The starting design is a 65-residue minibinder that lays its first helix across a nuclear transport factor 2 family protein from Microbacterium.

Target sequence: MRITDIEDRLSLRDLVESYARCADDRAGAELAALFLPDGVLRAPDGTHTGRAEIATAIARLDRFVETFHFLGNHRSVLLGEEATGETFCTAHHLLSNEDGHVDLTLLIRYHDRYRRTAQGWRFAEREIRVAWSERHPVRR

Starting design: MDAGDRAFFLFIATLDVISNGGKSALISFEELVAQLEEHYATVDSPDIKRAVREMLDSLERLRRQ

All structures and outcomes described here are predictions from a structural model, unverified by experiment.

At the binder's N-terminal end, Asp2 and Asp5 form salt bridges with target Arg60. Binder Phe8 sits among target Asp45, Arg60, Arg63 and Phe64, while binder Phe9, Phe11 and Ile12 rest on target Arg63, Pro44 and Phe64, respectively. Further along, binder Leu15 meets target Leu104 and Leu106. Binder Asp16, Ser19 and Asn20 gather around target Arg135, with Asp16 making a salt bridge to it and Ser19 also hydrogen bonding to target Ser133. Away from the first helix, binder Ala25, Asp47 and Ala51 touch target Asn97, Thr47 and Asp45, respectively. Every substitution is made in the binder, on the best design so far, called the parent.

The first variant combines Met1Gln, Phe11Tyr and Met55Phe. Met1 has no lasting contact, Phe11 rests on target Pro44, and Met55 grazes target Pro44 and Asp45. By the model's reckoning, this variant is a far weaker binder than the parent. It cannot be placed reliably on the target. The added hydroxyl or the bulkier residue 55 may disturb the fit around target Pro44, but their effects cannot be separated.

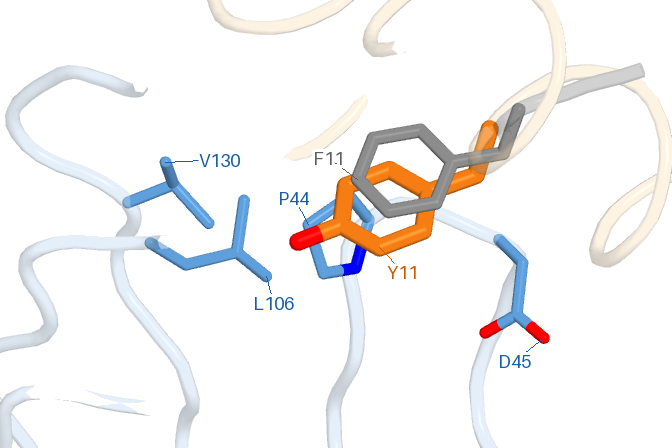
Phe11Tyr near target Pro44, Asp45 and Leu106, with the old side chain in gray, the new one in orange and target residues in blue. Each close-up shows one of several predicted models, with close polar atoms joined by dashes; the description keeps to bonds found in a majority of the models.

Gly4Asn, Phe9Leu and Gln35Leu come next. Gly4 brushes target Arg60, Phe9 lies against target Arg63, and Gln35 in the second helix makes no regular contact. Per the model, the combination probably impairs recognition of the target severely. No dependable pose emerges, so there are no new contacts to show which substitution is responsible.

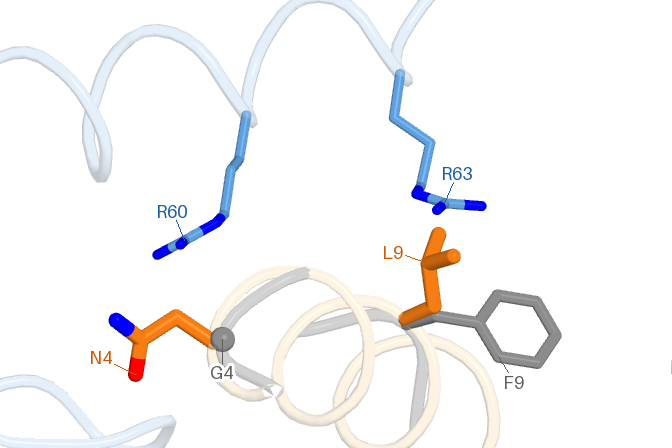
Phe9Leu and Gly4Asn, laid onto the parent's pose, beside target Arg60 and Arg63.

Ala25Thr changes a loop residue whose methyl group touches target Asn97. Assuming the binder acquires it, the complex is expected to be about as stable as before, and the parent is kept. Thr25 hydrogen bonds to target Asn97. That bond may do little more than replace the ones both side chains would otherwise make with water.

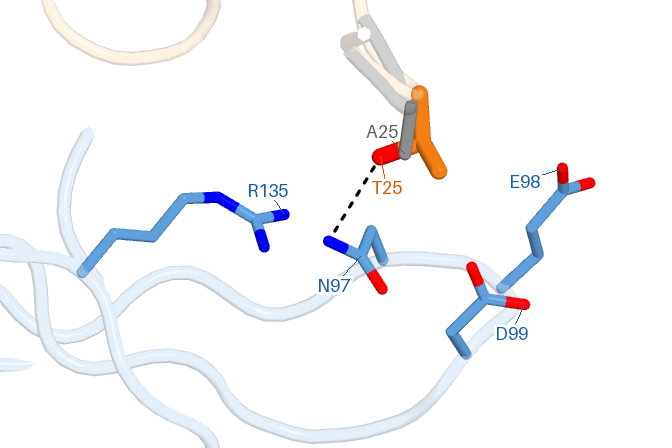
Ala25Thr with target Asn97, Glu98, Asp99 and Arg135.

Phe8Trp, Phe9Tyr and Ala25Leu each enlarge a side chain. Phe8 nestles among target Asp45, Arg60, Arg63 and Phe64, Phe9 meets target Arg63, and Ala25 meets target Asn97. The model reckons this variant a much weaker binder than the parent. Its position on the target is uncertain. Tryptophan may fit poorly in the space phenylalanine occupies, though the other substitutions could also contribute.

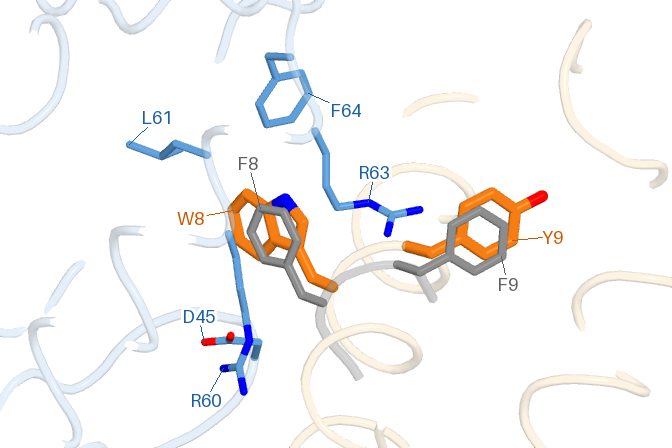
Phe8Trp and Phe9Tyr with target Asp45, Arg60, Arg63 and Phe64.

Ser19Tyr replaces the serine that hydrogen bonds to target Ser133 and lies against target Arg135. Per the model, it probably impairs recognition greatly. The variant finds no convincing pose. Tyrosine still has a hydroxyl, but carries it at the far end of a large ring, so it likely cannot reproduce serine's close approach to the target strand.

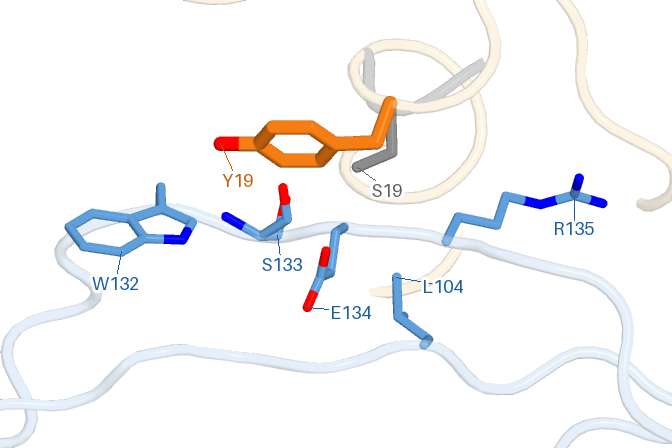
Ser19Tyr, laid onto the parent's pose, near target Leu104, Ser133, Glu134 and Arg135.

Asp5Asn, Phe8Tyr and Ile48Gln are made together. Asp5 pairs with target Arg60, Phe8 fills its site beside target Phe64, and Ile48 skims target Asp45. With these substitutions, the complex is predicted to be far less stable. No clear arrangement is found. Removing a salt bridge and adding a hydroxyl to a closely packed ring are both plausible costs, but neither is tested alone.

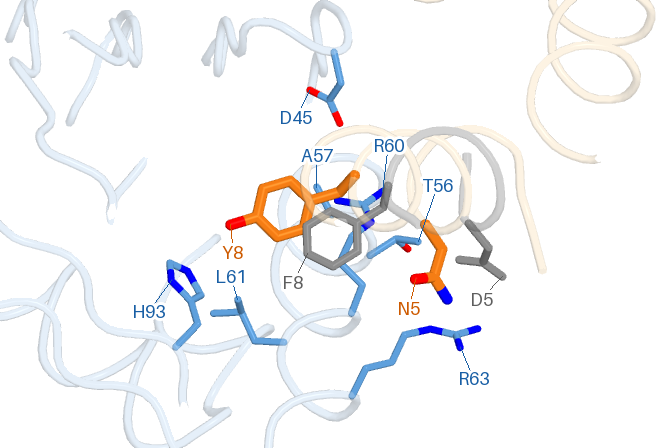
Phe8Tyr and Asp5Asn with target Asp45, Arg60, Leu61 and Arg63.

The next variant carries Gly4Gln, Phe8Asp and Ala25His. Gly4 just reaches target Arg60, Phe8 lies between that arginine and target Asp45, Arg63 and Phe64, and Ala25 touches target Asn97. By the model's reckoning, it binds far more weakly than the parent, and its pose is unresolved. Aspartate at position 8 would give up the ring's packing and bring a negative charge near target Asp45, a likely penalty whatever the other two substitutions do.

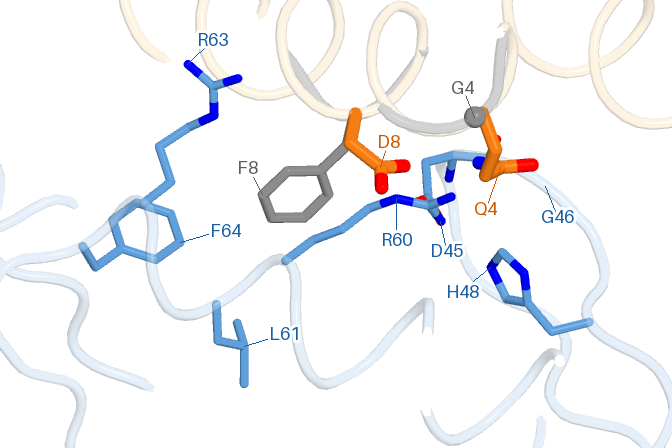
Phe8Asp and Gly4Gln, laid onto the parent's pose, among target Asp45, Arg60, Arg63 and Phe64.

Gly4Pro alters only the glycine that brushes target Arg60, early in the first helix. Per the model, it probably impairs recognition of the target. There is no trustworthy pose to inspect. Proline restricts the backbone and may reshape the start of the helix, where binder Asp2 and Asp5 reach for target Arg60.

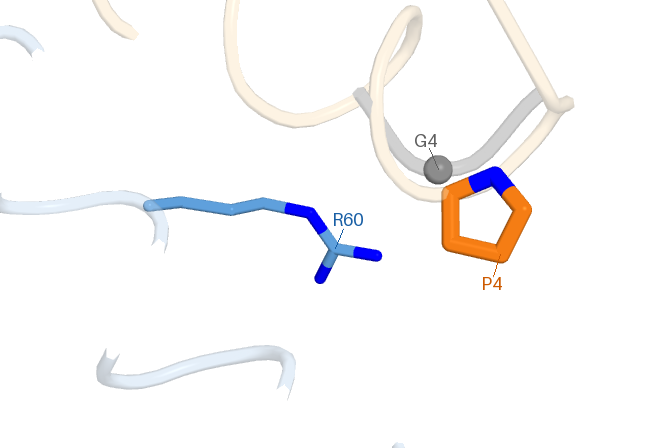
Gly4Pro beside target Arg60.

Phe9Glu puts an acid in place of the ring that lies against target Arg63. Assuming the binder acquires it, the complex is expected to be more stable. Glu9 forms a salt bridge with that same arginine. A complementary charge appears to suit this spot better than aromatic packing, and glutamate is also comfortable in a helix. This variant becomes the parent.

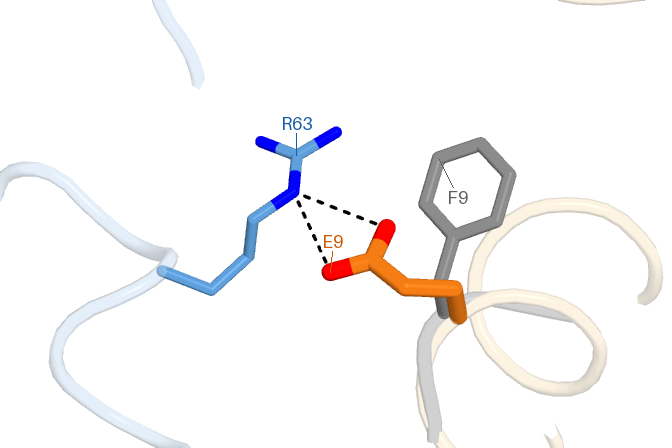
Phe9Glu beside target Arg63.

Ala25Pro changes the loop alanine, which in the new parent has no persistent contact with the target. By the model's reckoning, the variant is a stronger binder than the parent. Pro25 only grazes target Asn97 and Arg135, which hardly explains the gain. Proline may instead stiffen the loop in a shape suited to binding. It is carried forward alongside Glu9.

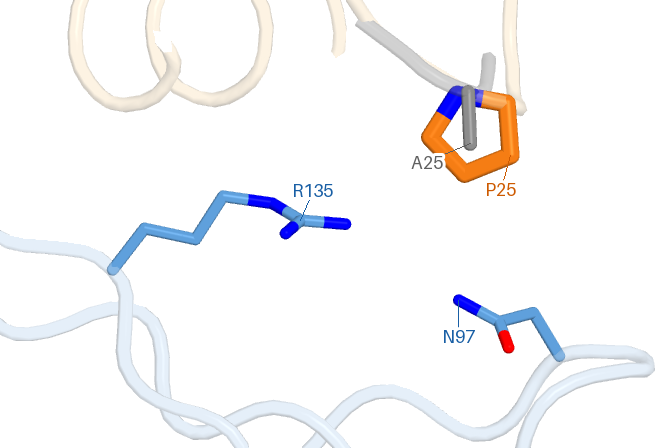
Ala25Pro with target Asn97 and Arg135.

Asn20Gln adds a methylene to the loop residue resting on target Arg135. Per the model, this probably impairs recognition. Gln20 still lies against the arginine, but binder Asp16 no longer packs there, and binder Ser19 loses both its hydrogen bond to target Ser133 and its contact with target Glu134. The longer amide seems to keep its own contact at its neighbours' expense.

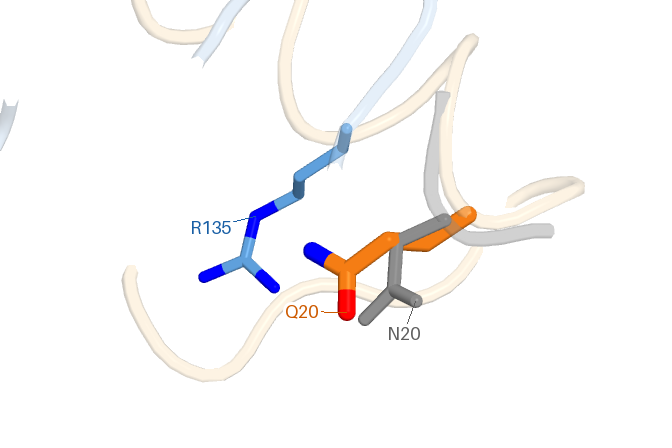
Asn20Gln beside target Arg135.

Arg6Lys, Glu60Asp and Leu62Phe change binder residues in the first and third helices, none in steady contact with the target. Once the binder acquires them, the complex is predicted to be more stable. The new side chains make no lasting contact either. Elsewhere, binder Asn20 gains a hydrogen bond to target Arg135, while binder Ser19 stops touching target Glu134. The benefit is presumably indirect, perhaps a small adjustment of the fold, and cannot be assigned to one substitution. All three pass into the parent.

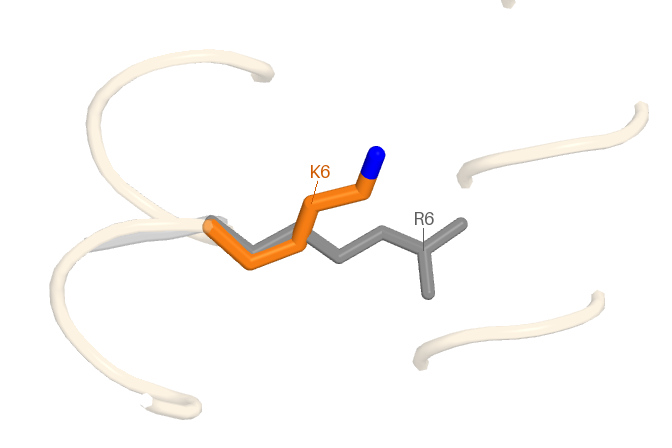
Arg6Lys, with no target residue close enough to be drawn.

Ala7Gly removes a methyl group that, in this parent, rests on target Asp45. The model reckons the variant a weaker binder than the parent. Gly7 scarcely reaches the aspartate, and binder Phe8 loses its contact with it, although binder Asp47 gains hydrogen bonds to target Thr47. The lost packing, together with glycine's tendency to loosen a helix, probably outweighs those bonds.

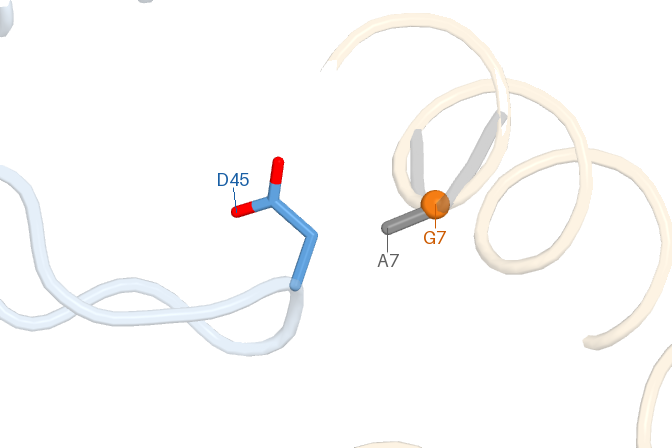
Ala7Gly beside target Asp45.

Phe8Met, Leu15Arg and Ala51Asn are tried together. Phe8 contacts target Asp45, Arg60, Arg63 and Phe64, Leu15 covers target Leu104 and Leu106, and Ala51 touches target Asp45. Per the model, recognition is probably much impaired. Met8 keeps only target Asp45 and Arg63. Arg15 still lies on the leucines and hydrogen bonds to target Ser133, while Asn51 bonds to the backbone of target Ala43 and Pro44. Binder Glu9 loses its salt bridge, and binder Ile12 loses a contact with target Leu95. The added hydrogen bonds apparently cannot repay the lost packing and charge pairing, though no single substitution can be blamed.

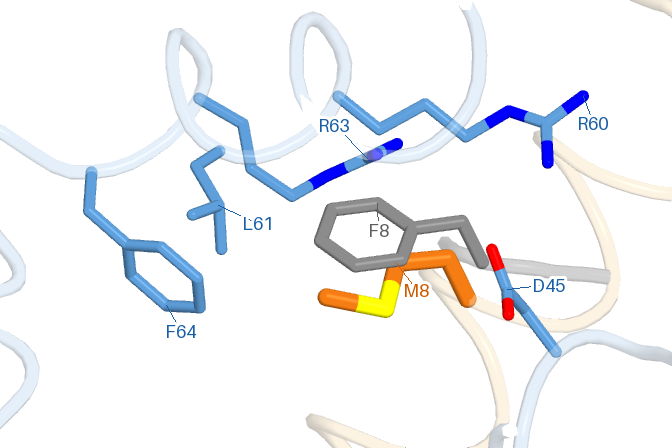
Phe8Met among target Asp45, Arg60, Arg63 and Phe64.

Another variant combines Pro25Asp, Ala51Gly and Asp60Glu. In the parent, Pro25 now rests on target Asn97 and Ala51 on target Asp45, while binder Asp60 has no regular partner on the target. Assuming the binder acquires all three, the complex is expected to be far less stable. Asp25 only brushes target Asn97 and Arg135, and Gly51 skims target Pro44. Binder Ile12 leaves target Leu95, and binder Asn20 loses its hydrogen bond to target Arg135. Greater flexibility in both the loop and the third helix is a possible cause.

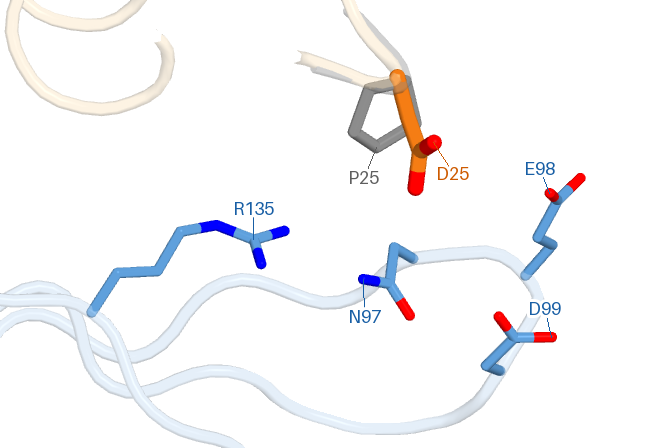
Pro25Asp with target Asn97, Glu98, Asp99 and Arg135.

Ala51Asp changes just the alanine that sits against target Asp45. By the model's reckoning, this variant is a far weaker binder than the parent. It has no well-defined pose. The likely reason is that a larger, negatively charged side chain is pressed against a target residue of the same charge.

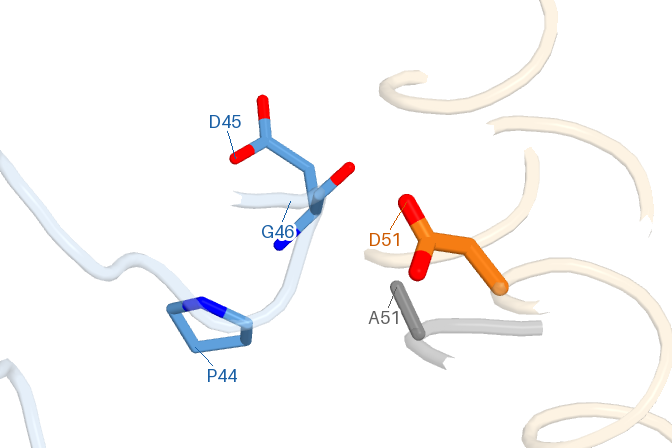
Ala51Asp near target Pro44, Asp45 and Gly46.

Glu9Gln swaps the acid paired with target Arg63 for an amide of nearly the same shape. Per the model, it probably impairs recognition. Gln9 makes only glancing contact with the arginine, and binder Ile12 and Pro25 lose their packing on target Leu95 and Asn97, respectively. Since size hardly changes, the comparison suggests that charge is what makes glutamate useful here.

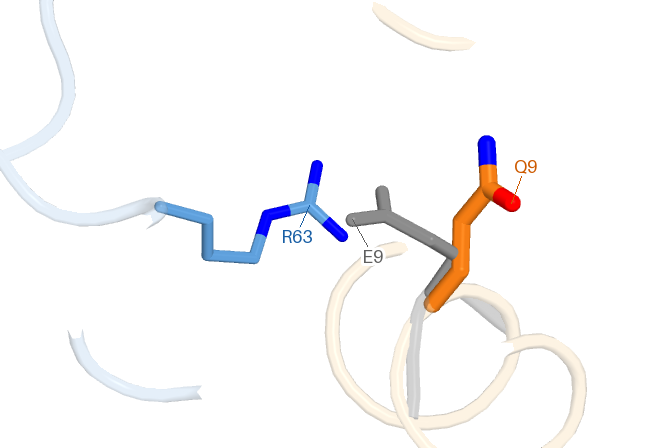
Glu9Gln beside target Arg63.

Ser19Met replaces the serine that bonds to target Ser133 and leans on target Arg135. With this substitution, the complex is predicted to be much less stable, and the binder cannot be positioned with confidence. Methionine is longer than serine and has no hydroxyl. Taken with Ser19Tyr, this suggests that the site needs a small side chain able to hydrogen bond at close range.

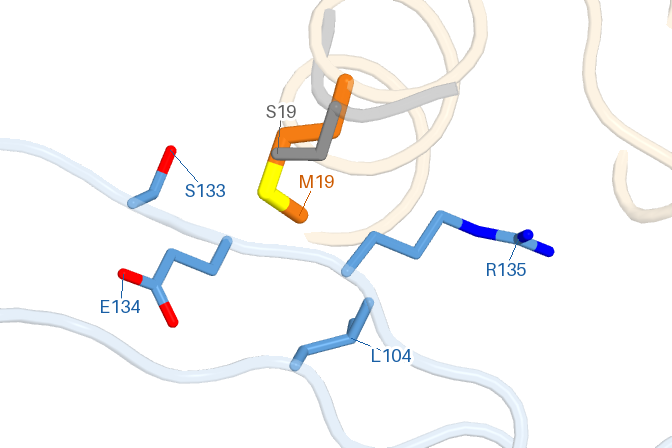
Ser19Met near target Leu104, Ser133, Glu134 and Arg135.

The best design overall carries Arg6Lys, Phe9Glu, Ala25Pro, Glu60Asp and Leu62Phe. It is predicted to bind far better than the starting design, and its interface is modelled with confidence.

Final design: MDAGDKAFELFIATLDVISNGGKSPLISFEELVAQLEEHYATVDSPDIKRAVREMLDSLDRFRRQ

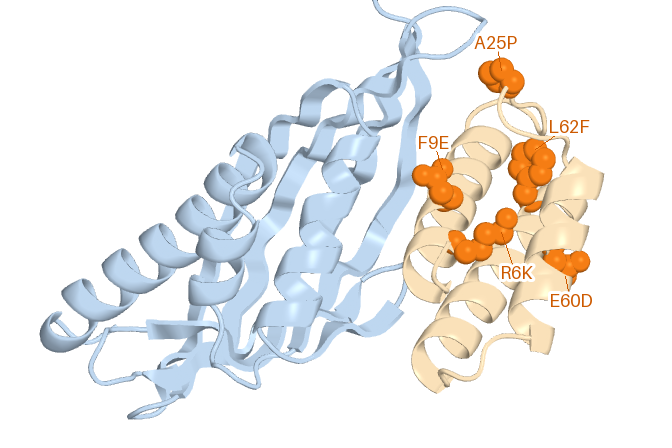
The whole final complex, with the target in pale blue, the binder in pale orange and the side chains that differ from the start as orange spheres.

Against this target, the predictions favor a helix with a nonpolar contact face and acids placed to meet the target's arginines. Binder Phe8, Phe11, Ile12 and Leu15 supply the packing, across target Phe64, Pro44, Leu95, Leu104 and Leu106. Every variant that alters Phe8, Phe11 or Leu15 fares much worse, although always with other substitutions present, and Ile12 is untested. Binder Asp2 and Asp5 pair with target Arg60, binder Glu9 with target Arg63, and binder Asp16 with target Arg135. The case for charge is clearest at position 9, where glutamate outperforms both phenylalanine and glutamine.

Near target Ser133 and Arg135, the predictions favor the binder's short polar Ser19 and Asn20, followed by proline at loop position 25. Facing target Asp45, they favor alanine at binder positions 7 and 51. Binder Lys6, Asp60 and Phe62 are supported only as a group. The substitutions to avoid in the binder are bulky residues at 19, a longer amide at 20, proline at 4, glycine at 7 and aspartate at 51, and extra hydrogen bonds appear to be a poor trade when they cost existing packing or a salt bridge.